Interviewer: One phenylalanine stands out on this target, an ImmA/IrrE family metallo-endopeptidase from Burkholderiaceae. It sits near the end of a helix, and five residues of the starting minibinder touch it. What surrounds it? Here are the sequences.
Target: MSSSGFIVSPRSKQTIRTIAHSILDSLQLNGREVPILKVLEFAIRDDDYSFEVLDKADMIARFGEDAEGITSHKDNMIGLRTDVYMGAFNGNGRDRFTAAHELGHYIMHANEGLALPRRCETSTQTFCDSEWQANQFAREFLVDIRQLHHFRSAAEIAQHFGVSQQVASIQLDEAKKMAPTGTISK
Starting design: MIIIDPKNERELLKQVKKFYDRLARLIKKGRIKPREAKRIFEVFIEDLKEEAKENGENELVDLLDDYEKSIWEFFDEVDEENKPEEKQ

This is the structural model for those sequences.
């Protein structure tokens, strides 16, 4: 089964988690839901950075295809298709995930056309898949596993963090793996 | 908080202006309706003002209020220009 992205420098799950947590800690959310659109609008402190809202025609004209979101390091921008932007604004978990996915590309994939590690040149390994990495970033960024001991179910996590139940379940399972003795008592 | 740093007030105001300018362009291109843009602007600005208040940044709250008043007048003018009432 082939990857849907491009080949990038390898990053393990733990490396991506560390990157996501570093950014979360700088935002000082104190366990609150990530305001992903506010992050894309206001938290990137680069005069040349732009956040854009694009329709289908714009996506095709500028990038050759219709996409829900785009990250362009050449243009130093993150773009969301209009319906995705409005969905994320209105709290739709999938559209919020798409926005965080593009942030993942922006953070991690800036120089991936310059040189690749030799182990990834022809590899189909998950750690070299740009889309897997961006999805992993989005999960770790939107649902901080360090906060999950406050919740009793994936449904509560999904509601609190504004993500799908599938994303919440994945992160809950990850949090259980990180508990060295388990939480036998409350 | 994620946005407000007392030493970077001018940078935040530049970012708010960029945000406003994009909403205005989206209206003029017909990509979003003026009512949608007003709602988005209001939600984000109120969120920034609440954060400024929690941090004791009263001068920044005043600056955001001033920007909001000026921008709200613009949204009202755009609504009147885009209404289809006397299409000739």
């Amino acid at each position: 089964m082939s990857s849907s992205g491009f080949i990038v420098s390898p990053r393990s799950k733990q490396t991506i988690r560390t990157i996501a947590h570093s950014i979360l800690d700088s935002l000082q959310l104190n366990g609150r839901e990530v305001p992903i659109l506010k992050v894309l609008e206001f938290a990137i402190r680069d005069d040349d950075y732009s956040f854009e809202v694009l329709d289908k025609a714009d996506m095709i004209a500028r990038f050759g295809e219709d996409a829900e979101g785009i990250t362009s390091h050449k243009d130093n921008m993150i773009g969301l298709r209009t319906d995705v932007y409005m969905g994320a604004f209105n709290g739709n978990g999938r559209d919020r995930f798409t926005a965080a996915h593009e942030l993942g590309h922006y953070i991690m994939h800036a120089n991936e056309g310059l040189a690749l590690p030799r182990r990834c040149e022809t590899s189909t390994q998950t750690f070299c898949d740009s889309e897997w990495q961006a999805n992993q970033f989005a999960r770790e960024f939107l649902v901080d596993i360090r906060q999950l001991h406050h919740f009793r179910s994936a449904a509560e996590i999904a509601q609190h963090f504004g993500v799908s139940q599938q994303v919440a379940s994945i992160q809950l399972d990850e949090a259980k793996k990180m508990a060295p003795t388990g939480t036998i008592s409350k | 908080m994620i946005i407000i740093d007392p030493k970077n007030e001018r940078e935040l105001l530049k970012q708010v202006k960029k945000f406003y300018d994009r909403l205005a362009r989206l209206i003029k291109k017909g990509r979003i309706k003026p009512r949608e843009a007003k709602r988005i602007f209001e939600v984000f600005i109120e969120d920034l003002k609440e954060e400024a208040k929690e941090n004791g940044e009263n001068e920044l709250v005043d600056l955001l209020d001033d920007y909001e008043k000026s921008i709200w007048e613009f949204f009202d003018e755009v609504d009147e220009e885009n209404k289809p009432e006397e299409k000739q």

Designer: That residue is the target's F42. The binder's I3, Q15, F19, F44 and L48 all rest against it. Around this greasy spot lie charges: K38 and E41 on the same helix, then R45 and D47 in the loop that follows. Further off, Y85, M86 and F89 form a second greasy patch. Both the complexes and the binding outcomes discussed here are computed from models, not measured.

Interviewer: The first variant is Q15→P/I40→V, in helices 1 and 2 of the binder. What do the old residues do?

Designer: Q15 packs on F42 and its side chain hydrogen-bonds to the backbone of I44, while I40 covers Y85, M86 and F89. Predicted binding is unchanged, so the starting design remains the current lead. P15 keeps F42 but loses the hydrogen bond, and V40 still reaches all three of its partners. Valine is nearly as greasy as isoleucine, which probably helps that contact survive.

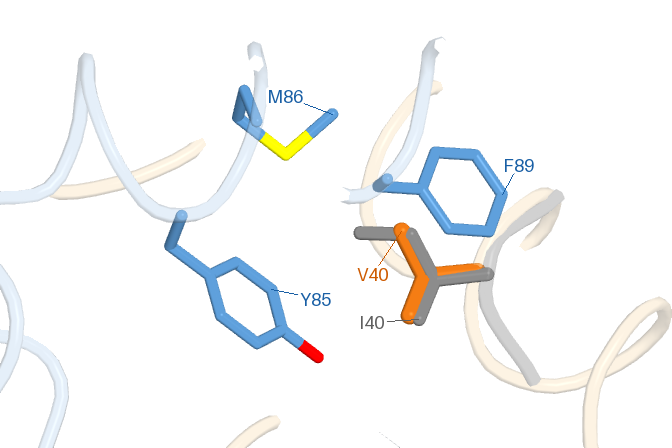
Close-up of I40→V beside the target's Y85, M86 and F89, with the old side chain in gray, the new one in orange and the target's residues in blue. Only one of the repeated predictions is pictured each time, with dashes for its possible hydrogen bonds; the text goes by what most predictions agree on, which may be fewer bonds.

Interviewer: Next is K18→D/D47→N, again one replacement in each of those helices.

Designer: K18 hydrogen-bonds to the backbone of the target's D47. The binder's own D47 is a different residue, and it forms a salt bridge with the target's K38. Together the replacements are predicted to be very harmful, and the current lead stays. The model gives no trustworthy placement for either new side chain. A likely factor is charge: asparagine is neutral and cannot keep the salt bridge to K38. The pair doesn't show how much each replacement costs.

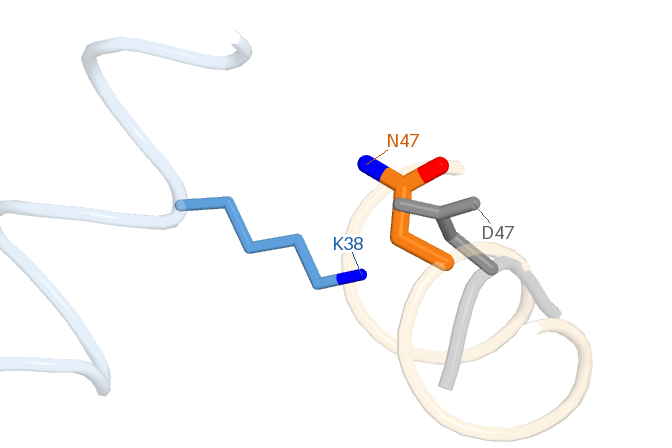
Close-up of D47→N near the target's K38, with the variant laid onto the earlier design's pose.

Interviewer: Then R31→E, in the loop between helices 1 and 2. It reverses a charge.

Designer: R31 packs on the target's D55 and forms a salt bridge with it. Even so, predicted affinity increases, and this variant becomes the current lead. E31 still packs on D55, now with like charges close together at D55 and D58, and it gains a hydrogen bond to T82. That bond may help, but the contacts don't really explain why losing a salt bridge should pay off.

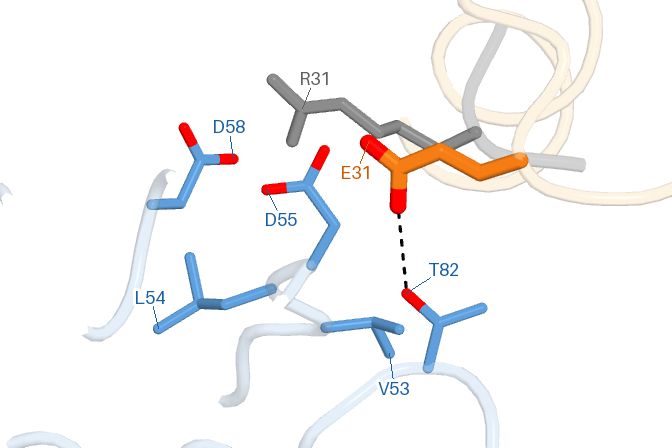
Close-up of R31→E with the target's D55, D58 and T82 among the residues drawn.

Interviewer: E11→R/F19→H puts both replacements on helix 1. What is there beforehand?

Designer: E11 packs on R45 but sits close to the target's D47, which carries the same negative charge. F19 packs on E41 and F42. The variant is expected to enhance affinity by a large margin, and it takes over as the current lead. R11 now forms a salt bridge with the target's D47, and H19 hydrogen-bonds to E41 while giving up F42. At the start of the chain, M1 gains a backbone hydrogen bond with Q28. Turning a repulsion into an attraction at position 11 is a plausible reason, though the two replacements were never separated.

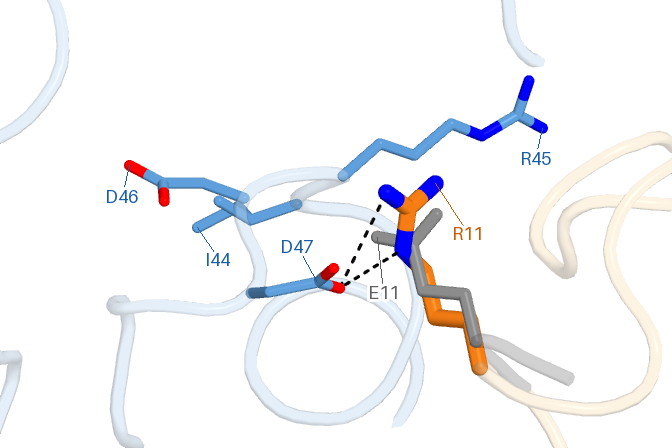
Close-up of E11→R beside the target's R45 and D47.

Interviewer: K14→R keeps the positive charge, one turn along the same helix.

Designer: K14 has only a marginal contact with the target's D47. Predicted binding is unchanged, so the current lead is kept. R14 does form a salt bridge with D47, but R11 already pairs with that residue, so a second positive partner may add little.

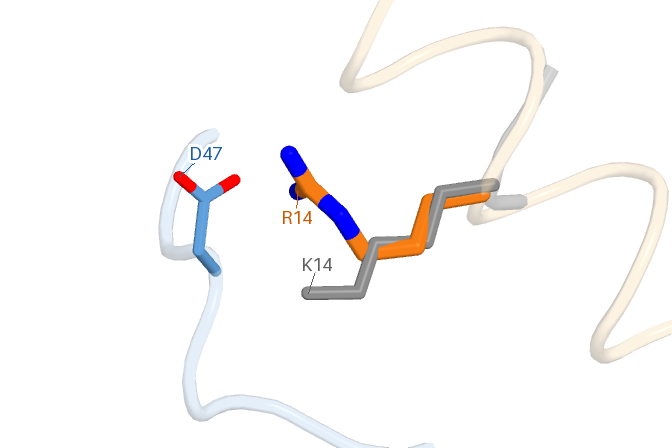
Close-up of K14→R next to the target's D47.

Interviewer: V43→H, in helix 2, trades a small greasy side chain for a ring.

Designer: V43 packs on F89. The replacement is predicted to be harmless, and the current lead doesn't change. H43 packs on F89 as well. An aromatic ring can rest against phenylalanine much as valine does, which would fit the result.

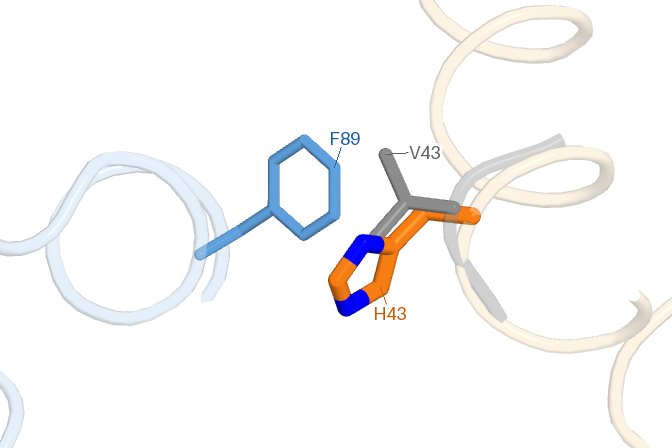
Close-up of V43→H against the target's F89.

Interviewer: I2→V/E51→D trims one carbon from each of two side chains.

Designer: I2, in the opening loop, shares a backbone hydrogen bond with L27 and packs on Q28. E51, in helix 2, forms a salt bridge with K38. Predicted affinity falls, and the variant is set aside. Oddly, both new residues keep those contacts. The losses are next door: M1 loses its backbone bond with Q28 and its contact with R32, and I3 no longer touches P35. The shorter side chains may fit less snugly, but which one matters is unknown.

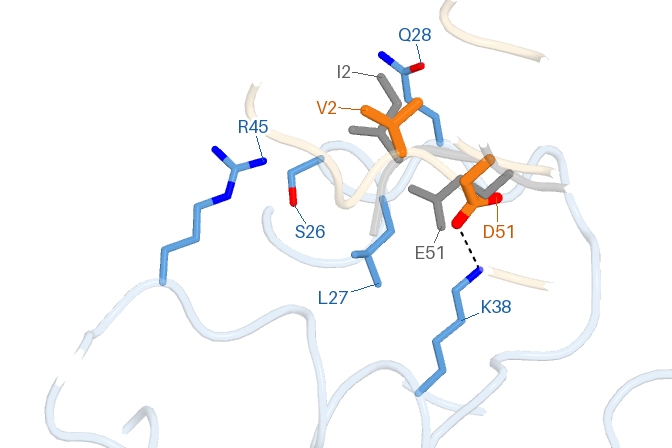
Close-up of I2→V/E51→D, with the target's L27, Q28 and K38 among the residues drawn.

Interviewer: What about L63→I, in helix 3?

Designer: L63 has no steady contact with the target. Predicted binding stays level, and so does the current lead. I63 doesn't reach the target either. Swapping one greasy residue for another of the same size, away from the interface, would not be expected to do much.

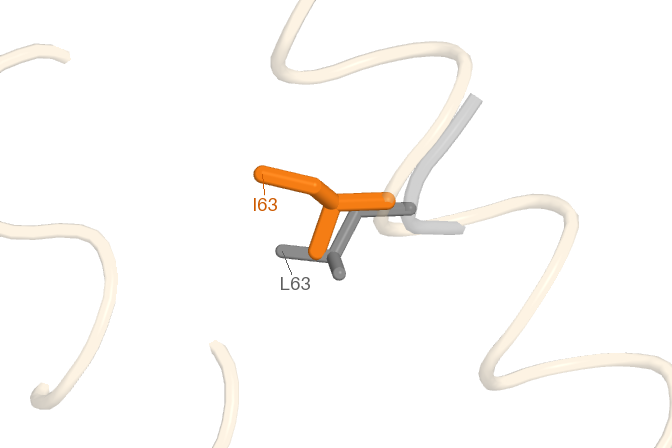
Close-up of L63→I, where no target residue is close enough to be drawn.

Interviewer: I3→V returns to the opening loop, close to F42.

Designer: I3 is well buried, touching P35, K38, V39, F42 and A43. Trimming it is predicted to be harmless, with no gain to carry forward. V3 holds on to K38, F42 and A43 but drops P35 and V39. Valine's similar greasy character may be enough here.

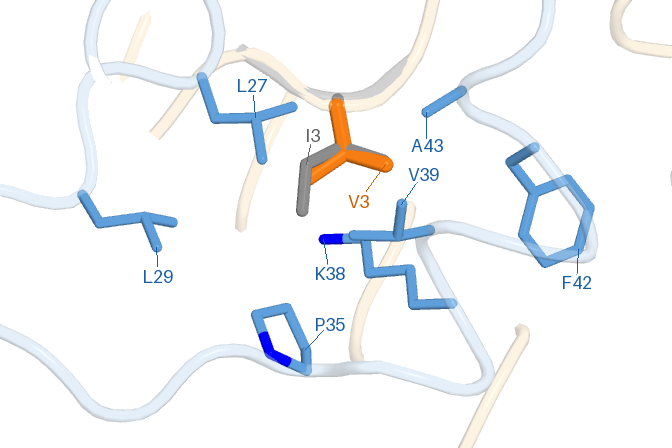
Close-up of I3→V among the target's P35, K38, V39, F42 and A43.

Interviewer: D5→A/R22→Y removes two charged side chains at once.

Designer: D5 forms a salt bridge with R45. R22 forms one with E41, hydrogen-bonds to the backbone of F51, and packs on F51 and V53. Predicted affinity drops sharply, so the current lead holds. A5 still touches R45, without a charge. Y22 is busy, with hydrogen bonds to E41 and Y85 and packing on F51 and V53. Those contacts apparently don't make up for two lost salt bridges, though the variant can't say which loss weighs more.

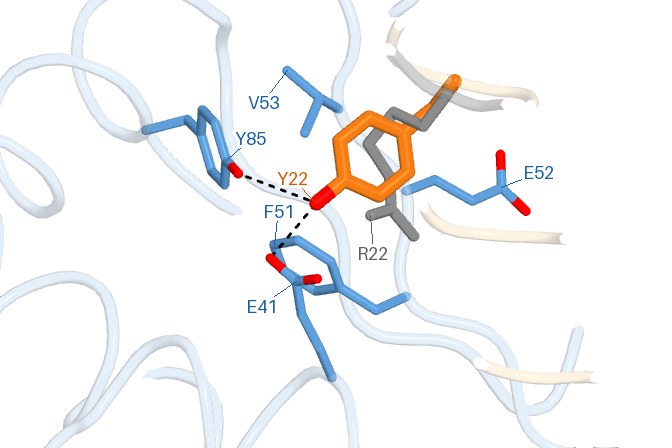
Close-up of R22→Y near the target's E41, F51, V53 and Y85.

Interviewer: L12→Y/R39→L, one in each of the first two helices?

Designer: L12 only grazes F42, and R39 packs on F89. Predicted binding is greatly reduced, and the variant is dropped. Y12 finds no steady contact, while L39 still packs on F89. M1 loses its backbone bond with Q28 and its contacts with R32 and P35. The direct contacts change too little to explain so large a fall.

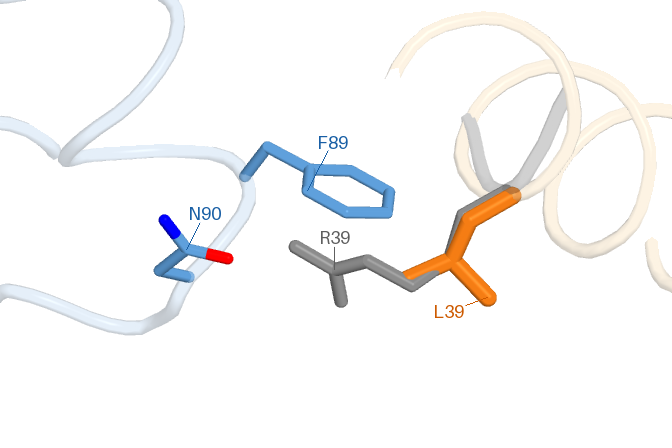
Close-up of R39→L with the target's F89 and N90.

Interviewer: K14→L/E51→G revisits two positions, this time with uncharged residues.

Designer: K14 sits at the edge of the target's D47, and E51 bridges to K38. The combination is predicted to be very harmful, and the current lead survives it. Neither new residue has a steady contact, and M1 again loses its bond with Q28. Glycine has no side chain to offer K38, which probably contributes, but L14 could share the blame.

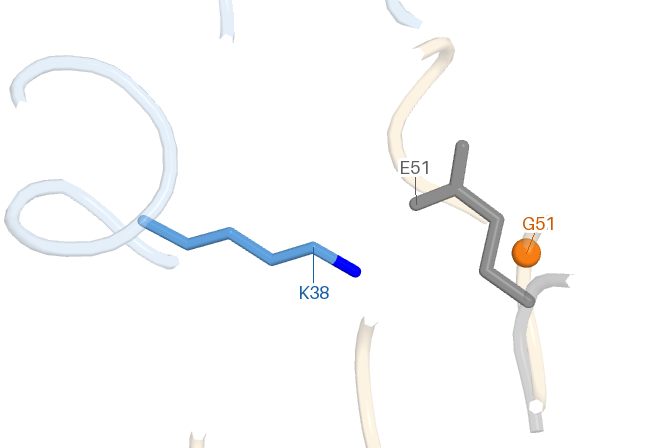
Close-up of E51→G near the target's K38.

Interviewer: Then E51→K tests that position alone, with the charge reversed.

Designer: The residue being replaced is the same salt-bridge partner of K38. Predicted affinity falls steeply, and the replacement is not kept. K51 makes no steady contact with the target, and M1 loses its Q28 bond along with L29 and R32. A positive side chain can't pair with a lysine and would tend to be repelled by it. Here the loss belongs to position 51 alone.

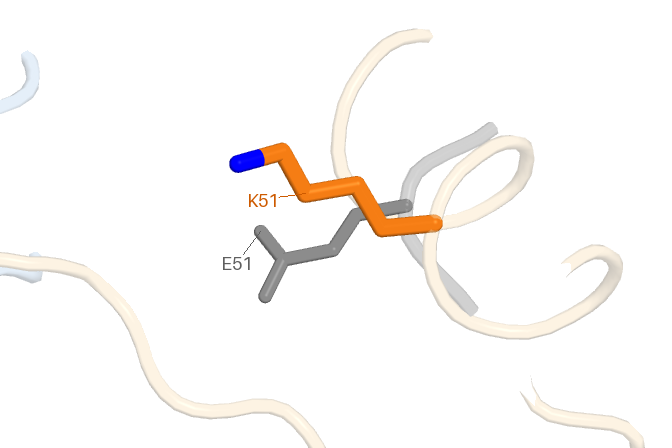
Close-up of E51→K, with the old binder laid onto the new pose and no target residue close enough to be drawn.

Interviewer: I2→F/E51→I goes greasy at both positions.

Designer: I2 brings its backbone bond with L27 and its packing on Q28, and E51 its bridge to K38. Predicted binding is reduced, so the current lead stands. Yet the new side chains touch plenty: F2 packs on L27, K38, V39, F42 and A43, and I51 on K38 and F42. Greasy contact apparently doesn't compensate for the lost salt bridge and backbone bond, although the two effects can't be separated.

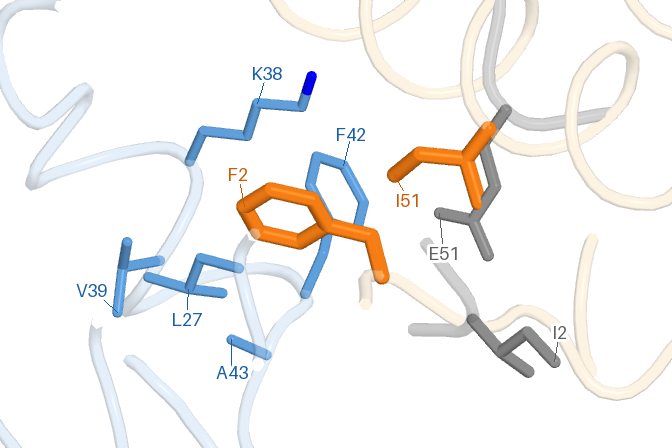
Close-up of I2→F/E51→I, with the old binder laid onto the new pose, around the target's L27, K38, V39, F42 and A43.

Interviewer: I40→P puts a proline within helix 2.

Designer: In the current lead, I40 packs on M86 and F89. The replacement is expected to reduce affinity severely, and it goes no further. P40 touches only M86. Elsewhere, K18 loses its hydrogen bond to the backbone of Y49, and E31 loses T82. Proline lacks the backbone hydrogen a helix normally uses, so a disturbed helix is a reasonable inference.

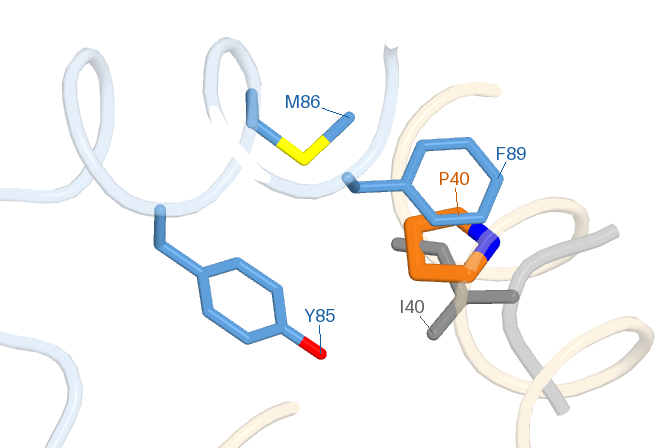
Close-up of I40→P beside the target's Y85, M86 and F89.

Interviewer: And I3→W, a much larger side chain in the opening loop?

Designer: I3 has the same five neighbors as before: P35, K38, V39, F42 and A43. Predicted affinity decreases, and the current lead is unchanged. W3 gains L27 but loses F42, and the backbone bonds of M1 with Q28 and I2 with L27 both disappear. Tryptophan may simply be too bulky for this spot.

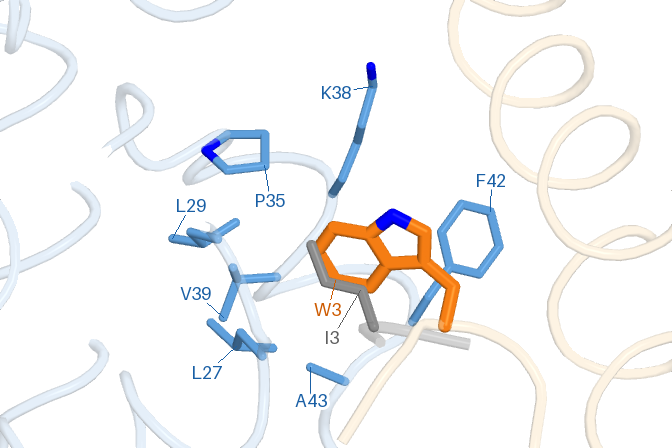
Close-up of I3→W among the target's L27, P35, K38, V39, F42 and A43.

Interviewer: Which design comes out on top?

Designer: The one carrying R31→E/E11→R/F19→H. Its predicted binding is far better than the starting design's, and its modelled interface is confident.
Final design: MIIIDPKNERRLLKQVKKHYDRLARLIKKGEIKPREAKRIFEVFIEDLKEEAKENGENELVDLLDDYEKSIWEFFDEVDEENKPEEKQ

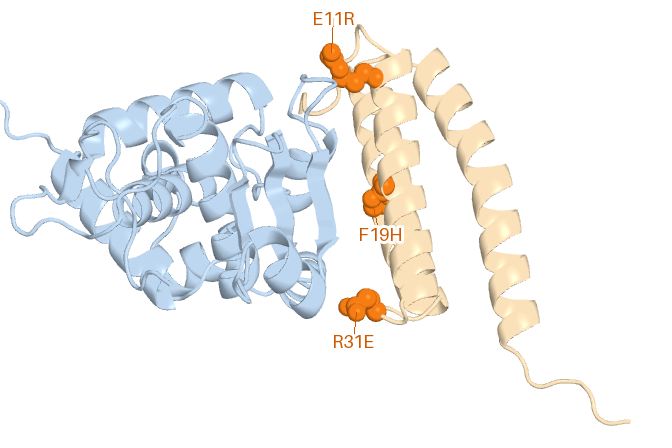
The whole final complex, with the target in pale blue, the binder in pale orange and the side chains that differ from the start as orange spheres.

Interviewer: So what does this target want from a binder?

Designer: The predictions favor greasy side chains of moderate size around F42. At position 3, isoleucine and valine do equally well, while tryptophan is worse. F44 and L48 also pack there but were never varied. Over M86 and F89, position 40 accepts valine, at least alongside Q15→P, but not proline. Position 43 takes valine or histidine.

Around that core, they favor matched charges. K38 wants an acid: lysine at 51 is sharply worse on its own, and every other replacement there came in a losing pair. The binder's D47 also bridges to K38, and its one replacement lost together with K18→D. The target's D47 seems to suit a positive residue at 11, though that gain is shared with F19→H. D5 and R22, facing R45 and E41, look worth keeping, since replacing both was costly.

Interviewer: And what should a designer avoid?

Designer: Reversed charge at 51, proline at 40 and excess bulk at 3. It also pays to watch the opening loop, because the backbone bond between M1 and Q28 is missing from many of the weaker variants, whether as cause or symptom. Charge matching isn't a complete guide, either: glutamate at 31 is favored over arginine despite the acids nearby. Nor is counting contacts, since phenylalanine at 2 with isoleucine at 51 touches more greasy surface and is still predicted to bind less well.